# Mutating an antibody against GroES

The site on the bacterial co-chaperonin GroES posed a mixed chemical problem. It consisted mostly of loops, where acidic and basic side chains lay among hydrophobic ones and exposed backbone. An antibody Fv had to accommodate all of these at close quarters.

Target sequence: MKIRPLHDRVIVRRMEEEKTSSGGIVIPDTAAEKPIRGEVVAVGNGKILESGEVRALDVKVGDKVLFGKYSGTDVKVESEELLVMREDDIMAVLEG

Starting design: VH: QITLKESGPTLVKPTQTLTLTCTFSGFSLSDDGVRVSWIRQPPGKALEWLASILKKNKKVYNPSLKSRLTVTKDTSKNQVVLTMTNMDPVDTATYYCARVLWGNFAYWGQGTLVTVSS VL: DIQMTQSPSSLSTSVGDRVTITCRASQDVYDHLAWYQQKPGKAPKLLIYDASSLQSGVASRFSGSGSGTDFTFTISSLQPEDVATYFCQQNLKTPDTFGQGTKLEIK

Predicted starting complex, target first:
């Protein structure tokens, strides 16, 4: 069974590898939120604008992303726990 | 020096509404980056997270208690207020407020024991 | 909800001994694990965050290790002032959940 996110929704898998900062990003531990890492596994068709146009999302399948603890809704798909969130819940894409 | 202090009634009757206030010193709630949580501890039992106020005044609640909880922020008084409706003797606990840093409860108030009894 | 199970529930050892407390999460919490100390009648005090990082102002005899579901808290040489209840907390998923605690006493 597959899950298909609608519009500006994105499916993310939580995914942290080693404790070292992958990609070299350092966020001060005095910040209020500790970001969570994940991988985009599916993307919606895009945000429907007021004009009726569809704007493609700024993330793609396979992207490594950062997001907040309170972002998204947990869902279970064939024993795998995934997150449904909006594009706006994603803080950054890790590149490199 | 950052301090937090809980205040409010120490005794409430079953079905009454509890209102607790957390007052902050050493930092300002007008800073949108400040996150505050309410946590309780029944006597001899584990801590239980209740609610948090996040940036942009976003509020999150423990799902098991969500229908009974309201948390608000009063930046002019540098206070956060917790309201919990329909109190029951099982809600007897020490109630804490805490400032969140890096997802952890880094600064705690001294706590206030609230007893729910006829 | 992610359940946090500590072991042992209580522990009695001597000054100078090495103390080890374990915490198991019911789901993978990666390194989103903190350790707190709570003395009687007092609020908890954060000791360790991110599983192994020492909080500012905390003595170096305290340490944490582990990731995923199995975590260990260690006091390298027990001091008299370390008598307290210690507990873990996961902060990966809402609601935040805490272990039941380990009461540490001196023989």
């Amino acid at each position: 069974m597959k899950i298909r996110p609608l519009h500006d929704r994105v499916i993310v898998r939580r995914m942290e590898e080693e404790k070292t900062s992958s990609g070299g990003i350092v966020i001060p531990d005095t910040a209020a939120e500790k970001p969570i890492r994940g991988e985009v596994v599916a993307v919606g068709n895009g945000k429907i604008l007021e004009s009726g146009e569809v704007r493609a999302l700024d993330v793609k399948v396979g992207d490594k992303v950062l997001f907040g603890k309170y972002s998204g809704t947990d869902v279970k798909v064939e024993s795998e726990e995934l997150l449904v969130m909006r594009e706006d819940d994603i803080m950054a894409v890790l590149e490199g | 020096q950052i301090t937090l202090k809980e205040s409010g009634p120490t005794l409430v009757k079953p079905t009454q509404t509890l209102t607790l206030t957390c007052t902050f010193s050493g930092f300002s709630l007008s800073d949108d980056g400040v996150r505050v949580s309410w946590i309780r501890q029944p006597p001899g039992k584990a801590l239980e997270w209740l609610a948090s106020i996040l940036k942009k005044n976003k509020k999150v609640y423990n799902p098991s208690l969500k229908s009974r909880l309201t948390v608000t922020k009063d930046t002019s008084k540098n206070q956060v207020v917790l309201t919990m409706t329909n109190m029951d003797p099982v809600d007897t606990a020490t109630y804490y407020c805490a400032r969140v840093l890096w997802g952890n409860f880094a600064y705690w108030g001294q706590g206030t024991l609230v007893t729910v009894s006829s | 909800d992610i359940q946090m199970t500590q072991s042992p529930s209580s522990l009695s050892t001597s000054v100078g001994d090495r103390v080890t407390i374990t915490c198991r999460a019911s789901q993978d919490v990666y390194d989103h694990l903190a350790w707190y100390q709570q003395k009687p009648g007092k609020a908890p005090k954060l000791l360790i965050y991110d599983a192994s990082s020492l909080q500012s102002g905390v003595a170096s005899r305290f340490s944490g290790s582990g990731s995923g579901t199995d975590f260990t808290f260690t006091i390298s040489s027990l001091q008299p002032e370390d008598v307290a209840t210690y507990f873990c907390q996961q902060n990966l998923k809402t609601p935040d959940t805490f272990g039941q605690g380990t009461k540490l006493e001196i023989k």

Every structure and effect on binding described here was computed, not measured in an experiment. Antibody residues are labelled heavy or light and numbered sequentially along each chain. Each trial was made from, and compared with, the best design so far, called the working design.

## Trial 1: light D50K and L92D

Light D to K at position 50 and L to D at position 92 ranked lower. In CDR-L2, light D50 had formed a salt bridge with target K34, while light L92 in CDR-L3 had rested against target R14 and I36. The mutant could not be placed reliably, so charge repulsion and lost packing were only plausible explanations.

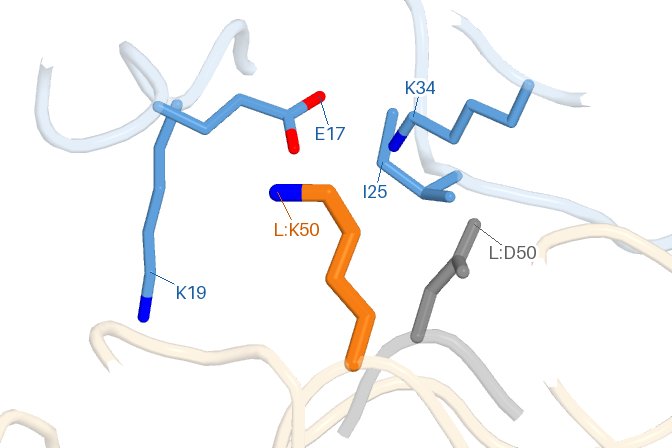
Light D to K at position 50, with the old side chain gray, the new one orange, and target E17, K19, I25 and K34 blue. Here and below, any dashes link polar atoms that lie close in one sampled model; the text follows the consensus of the predictions, so the two can differ.

## Trial 2: heavy L54I and light Y30D

Heavy L to I at position 54 and light Y to D at position 30 left the ranking about level. Either CDR-H2 side chain lay against target Y70. In CDR-L1, the aspartate traded contacts with target R14 and E16 for a salt bridge to target R37, perhaps an even exchange. Neither mutation was kept.

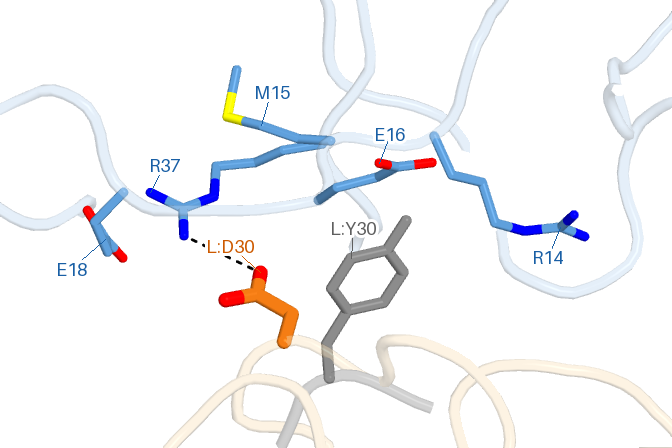
Light Y to D at position 30, with target R14, E16 and R37.

## Trial 3: heavy L101E and light L33F

Heavy L to E at position 101 and light L to F at position 33 were predicted to boost binding, and both were kept. The heavy residue, in CDR-H3, only grazed the loop around target T30 before and after, and the light one made no lasting contact. Light N91 gained a backbone hydrogen bond to target K69, but the contacts offered no clear explanation.

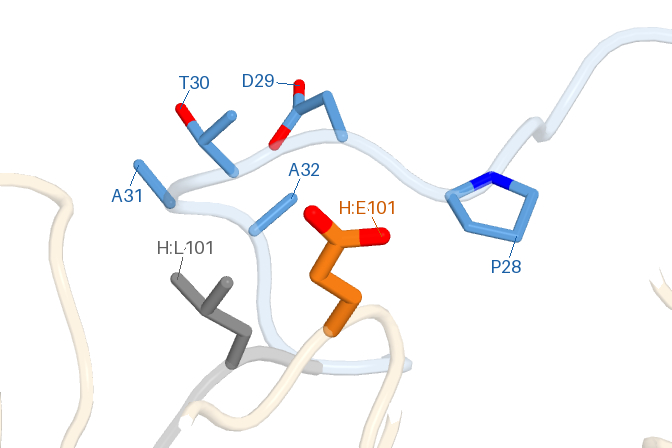
Heavy L to E at position 101, with target D29, T30 and A32.

## Trial 4: heavy G103N

Heavy G to N at position 103 ranked higher and joined the working design. Glycine had only skimmed the target, whereas asparagine pressed against target K34 and hydrogen-bonded to its backbone. A small amide probably suited this exposed stretch of main chain.

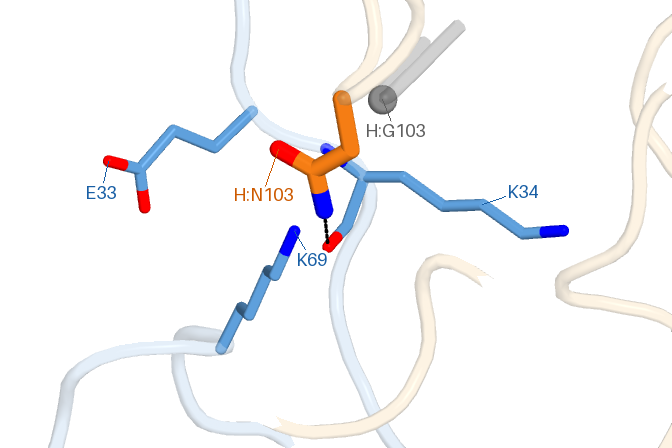
Heavy G to N at position 103, with target E33, K34 and K69.

## Trial 5: heavy N103G and light H32Y

Heavy N to G at position 103 and light H to Y at position 32 were predicted to diminish binding. The CDR-L1 tyrosine kept histidine's packing against target K34 and I36 and added a hydrogen bond to the target P35 backbone. Losing asparagine's hold on target K34 probably outweighed that addition.

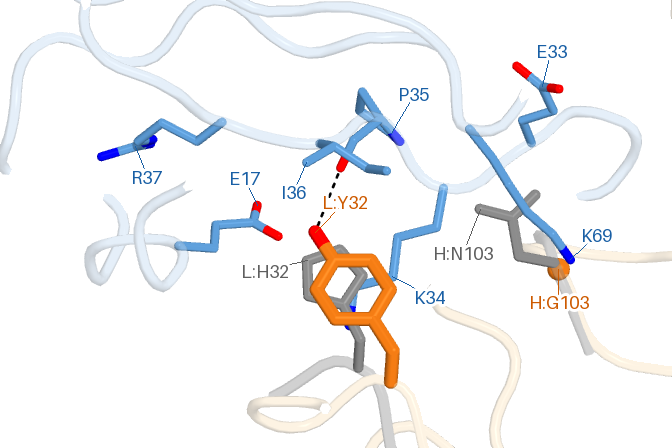
Light H to Y at position 32 and heavy N to G at position 103, with target K34, P35 and I36.

## Trial 6: light L92T

With light L to T at position 92, the design ranked lower. Threonine hydrogen-bonded to target R14 but gave up leucine's packing against target R14 and I36. Nonpolar bulk seemed worth more here than polar bonding.

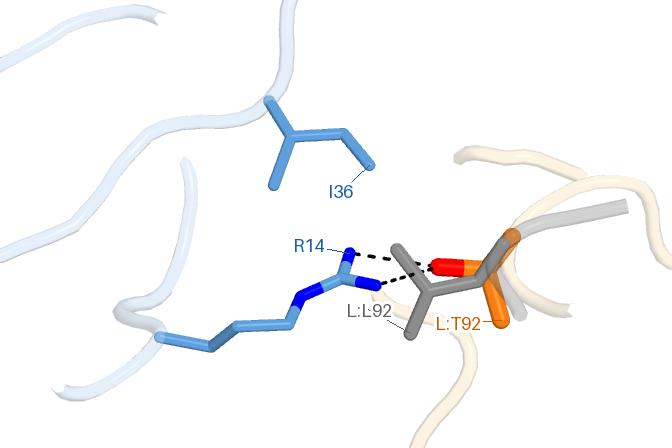
Light L to T at position 92, with target R14 and I36.

## Trial 7: light H32D and D50S

Light H to D at position 32 and D to S at position 50 ranked far lower. The new aspartate formed salt bridges with target R14 and K34, but the ring's packing vanished, and serine offered target K34 only a hydrogen bond. Relocating the negative charge apparently could not replace the original arrangement.

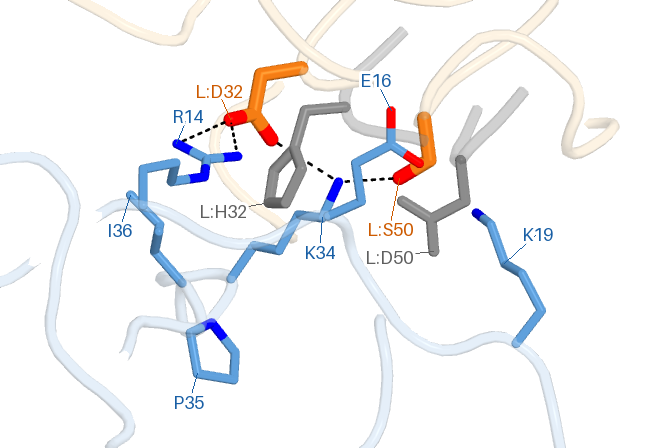
Light H to D at position 32 and D to S at position 50, with target R14, K34 and I36.

## Trial 8: heavy V60L and light D31N

Predicted binding diminished sharply with heavy V to L at position 60 and light D to N at position 31. The CDR-H2 leucine still met target Y70. The CDR-L1 asparagine hydrogen-bonded to target E17 and K34 but, being neutral, lost the salt bridge to the lysine, the likelier cause.

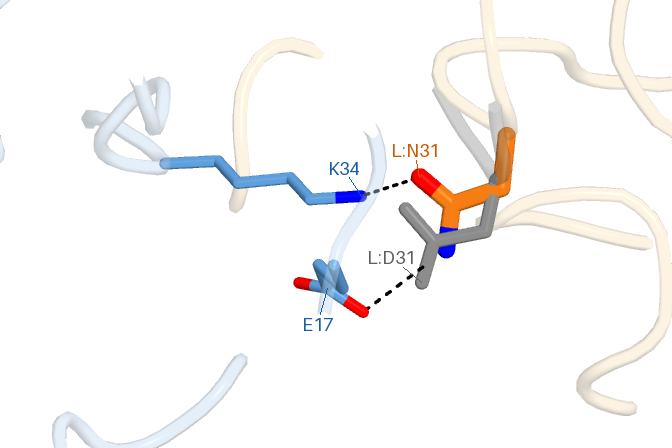
Light D to N at position 31, with target E17 and K34.

## Trial 9: light D31P and N91D

Light D to P at position 31 and N to D at position 91 ranked much lower. Proline, with neither a charge nor a backbone NH, leaned on target E17 and lost the salt bridge and backbone hydrogen bond to target K34. Light position 91 stayed peripheral, which cast more suspicion on the proline.

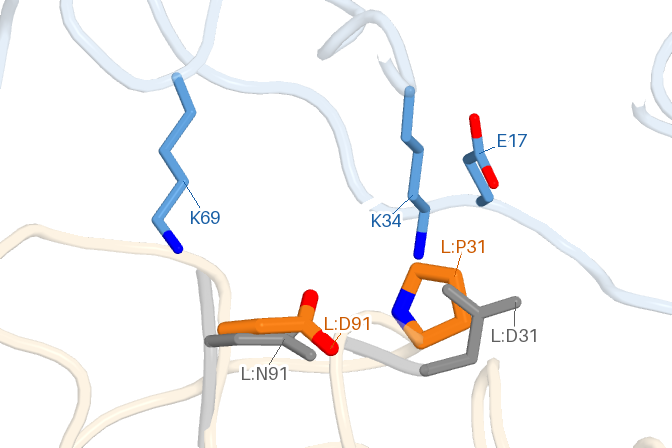
Light D to P at position 31 and N to D at position 91, with target E17, K34 and K69.

## Trial 10: light Y30R and D50Q

Light Y to R at position 30 and D to Q at position 50 were predicted to diminish binding greatly. They removed a ring lying against target E16 and an acid paired with target K34. No dependable model showed what the replacements did.

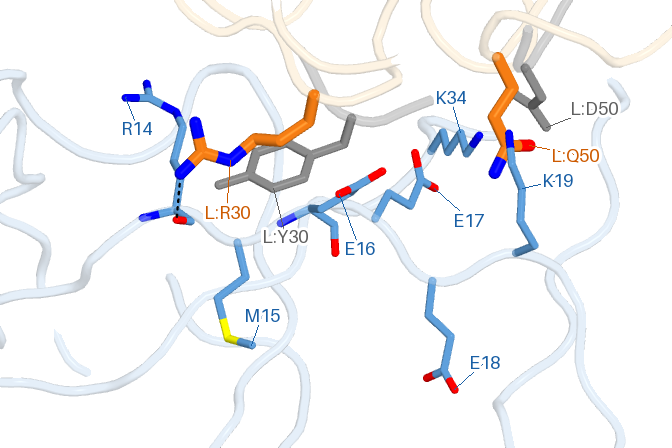
Light Y to R at position 30 and D to Q at position 50, with target E16 and K34.

## Trial 11: light Y30L and D50N

Light Y to L at position 30 and D to N at position 50 ranked far lower, again with an uncertain binding geometry. Asparagine resembles aspartate in size, so the missing charge beside target K34 was a reasonable suspect, although the lost ring could also have mattered.

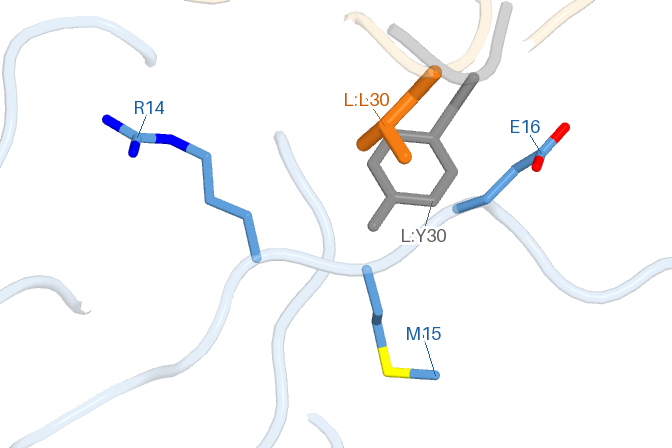
Light Y to L at position 30, with target R14, M15 and E16.

## Trial 12: heavy N103I and light N91D

Heavy N to I at position 103 and light N to D at position 91 lowered the ranking. Isoleucine packed against target K34 and K69, but its side chain could not hydrogen-bond to the target backbone, a possible reason for the drop. Light position 91 still only brushed target K69.

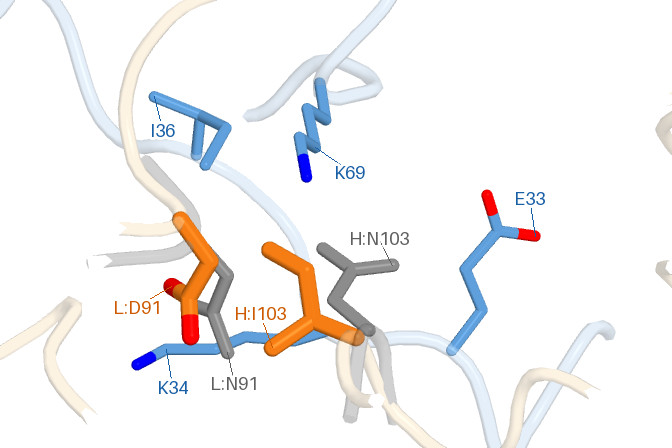
Heavy N to I at position 103 and light N to D at position 91, with target K34 and K69.

## Trial 13: heavy L54F and light H32N

Heavy L to F at position 54 and light H to N at position 32 ranked far below the working design. Phenylalanine preserved contact with target Y70. Asparagine replaced packing against target K34 and I36 with a hydrogen bond to the lysine, suggesting that this spot preferred a ring.

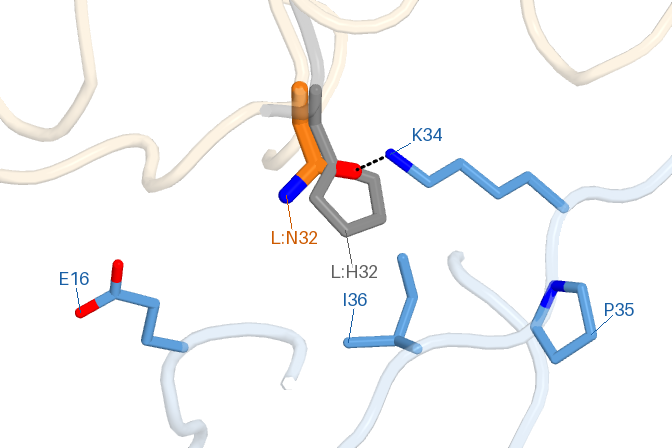
Light H to N at position 32, with target K34, P35 and I36.

## Trial 14: light L92H

Light L to H at position 92 was predicted to diminish binding severely. The resulting complex was too uncertain to interpret, but a rigid, polar ring may have fitted poorly where leucine had met target R14 and I36.

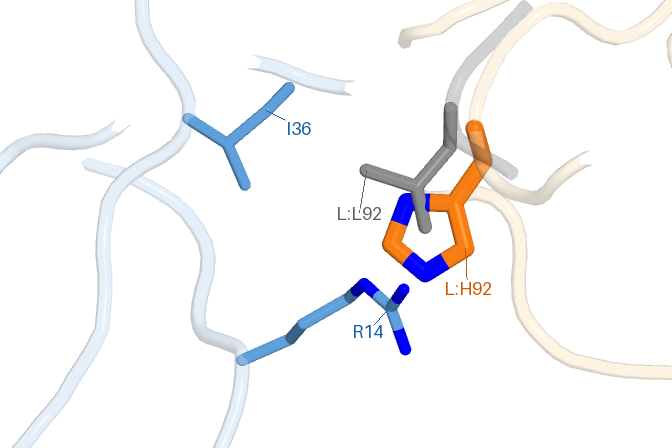
Light L to H at position 92, with target R14 and I36.

## Trial 15: heavy R35Q and light H32F

Heavy R to Q at position 35 and light H to F at position 32 ranked higher, and both were carried forward. In CDR-H1, arginine had hydrogen-bonded to the backbone of target A31 and A32; glutamine instead lay against target A32 and hydrogen-bonded to target Y70. Phenylalanine extended the ring's packing from target K34 and I36 to P35, plausibly suiting that nonpolar surface. Either mutation could have supplied the gain.

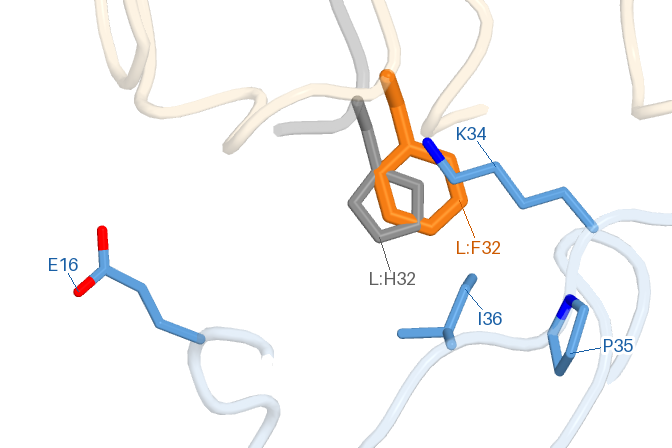
Light H to F at position 32, with target K34, P35 and I36.

## Trial 16: heavy Q35W and W102K

The design ranked lower with heavy Q to W at position 35 and W to K at position 102. Heavy W35 covered target A32, E33 and Y70 but lost the hydrogen bond to the tyrosine. In CDR-H3, lysine gained a salt bridge to target D29 while surrendering packing against target P28, K34 and P35, perhaps a poor trade.

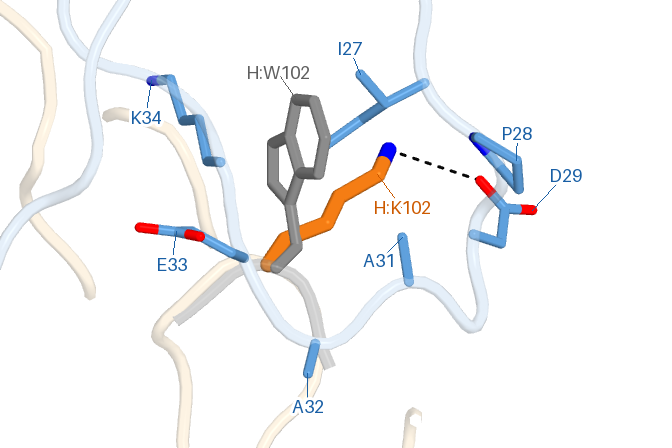
Heavy W to K at position 102, with target I27, P28, D29 and K34.

## Trial 17: heavy E101L

Heavy E to L at position 101 left predicted binding essentially unchanged and was not kept. Both side chains rested on target T30, so the charge seemed dispensable in this background.

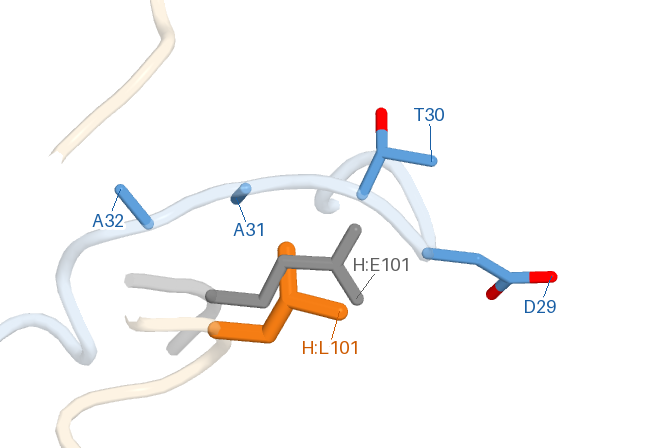
Heavy E to L at position 101, with target D29, T30, A31 and A32.

## The final design

The best design came from trial 15 and carried heavy Q35, E101 and N103 with light F32 and F33. It ranked far higher than the start, and its interface was modelled with moderate confidence.

Final sequence: VH: QITLKESGPTLVKPTQTLTLTCTFSGFSLSDDGVQVSWIRQPPGKALEWLASILKKNKKVYNPSLKSRLTVTKDTSKNQVVLTMTNMDPVDTATYYCARVEWNNFAYWGQGTLVTVSS VL: DIQMTQSPSSLSTSVGDRVTITCRASQDVYDFFAWYQQKPGKAPKLLIYDASSLQSGVASRFSGSGSGTDFTFTISSLQPEDVATYFCQQNLKTPDTFGQGTKLEIK

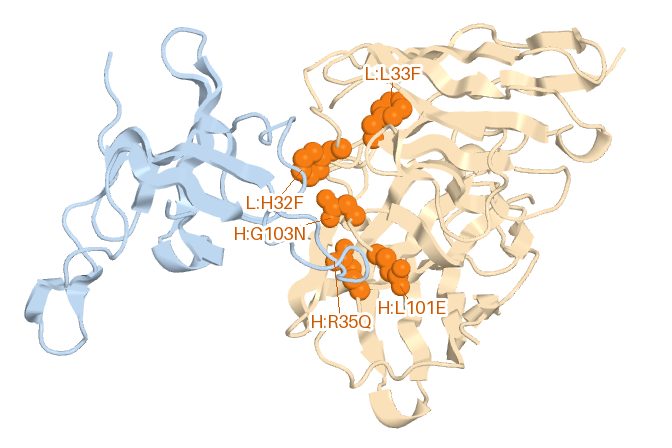
The final complex, with the target pale blue, the binder pale orange and side chains differing from the start as orange spheres.

## What the predictions favored

The predictions favored surrounding target K34 with complementary chemistry: acids at light 31 and 50 for its charge, aromatic rings at light 32 and heavy 102 for its hydrocarbon stem and neighbors, and asparagine at heavy 103 for its backbone. They also favored leucine at light 92, against target I36. Single mutations supported the choices at heavy 103 and light 92, while the others were inferred from pairs.

Around this core, heavy Q35 and the aliphatic heavy L54 and V60 met target Y70. Light Y49, K93 and D96 engaged target D29, E81 and K69, respectively, but were never varied. The changes to avoid were those that removed the acids beside target K34 or exchanged broad packing for polar contacts, even when a new hydrogen bond or salt bridge appeared.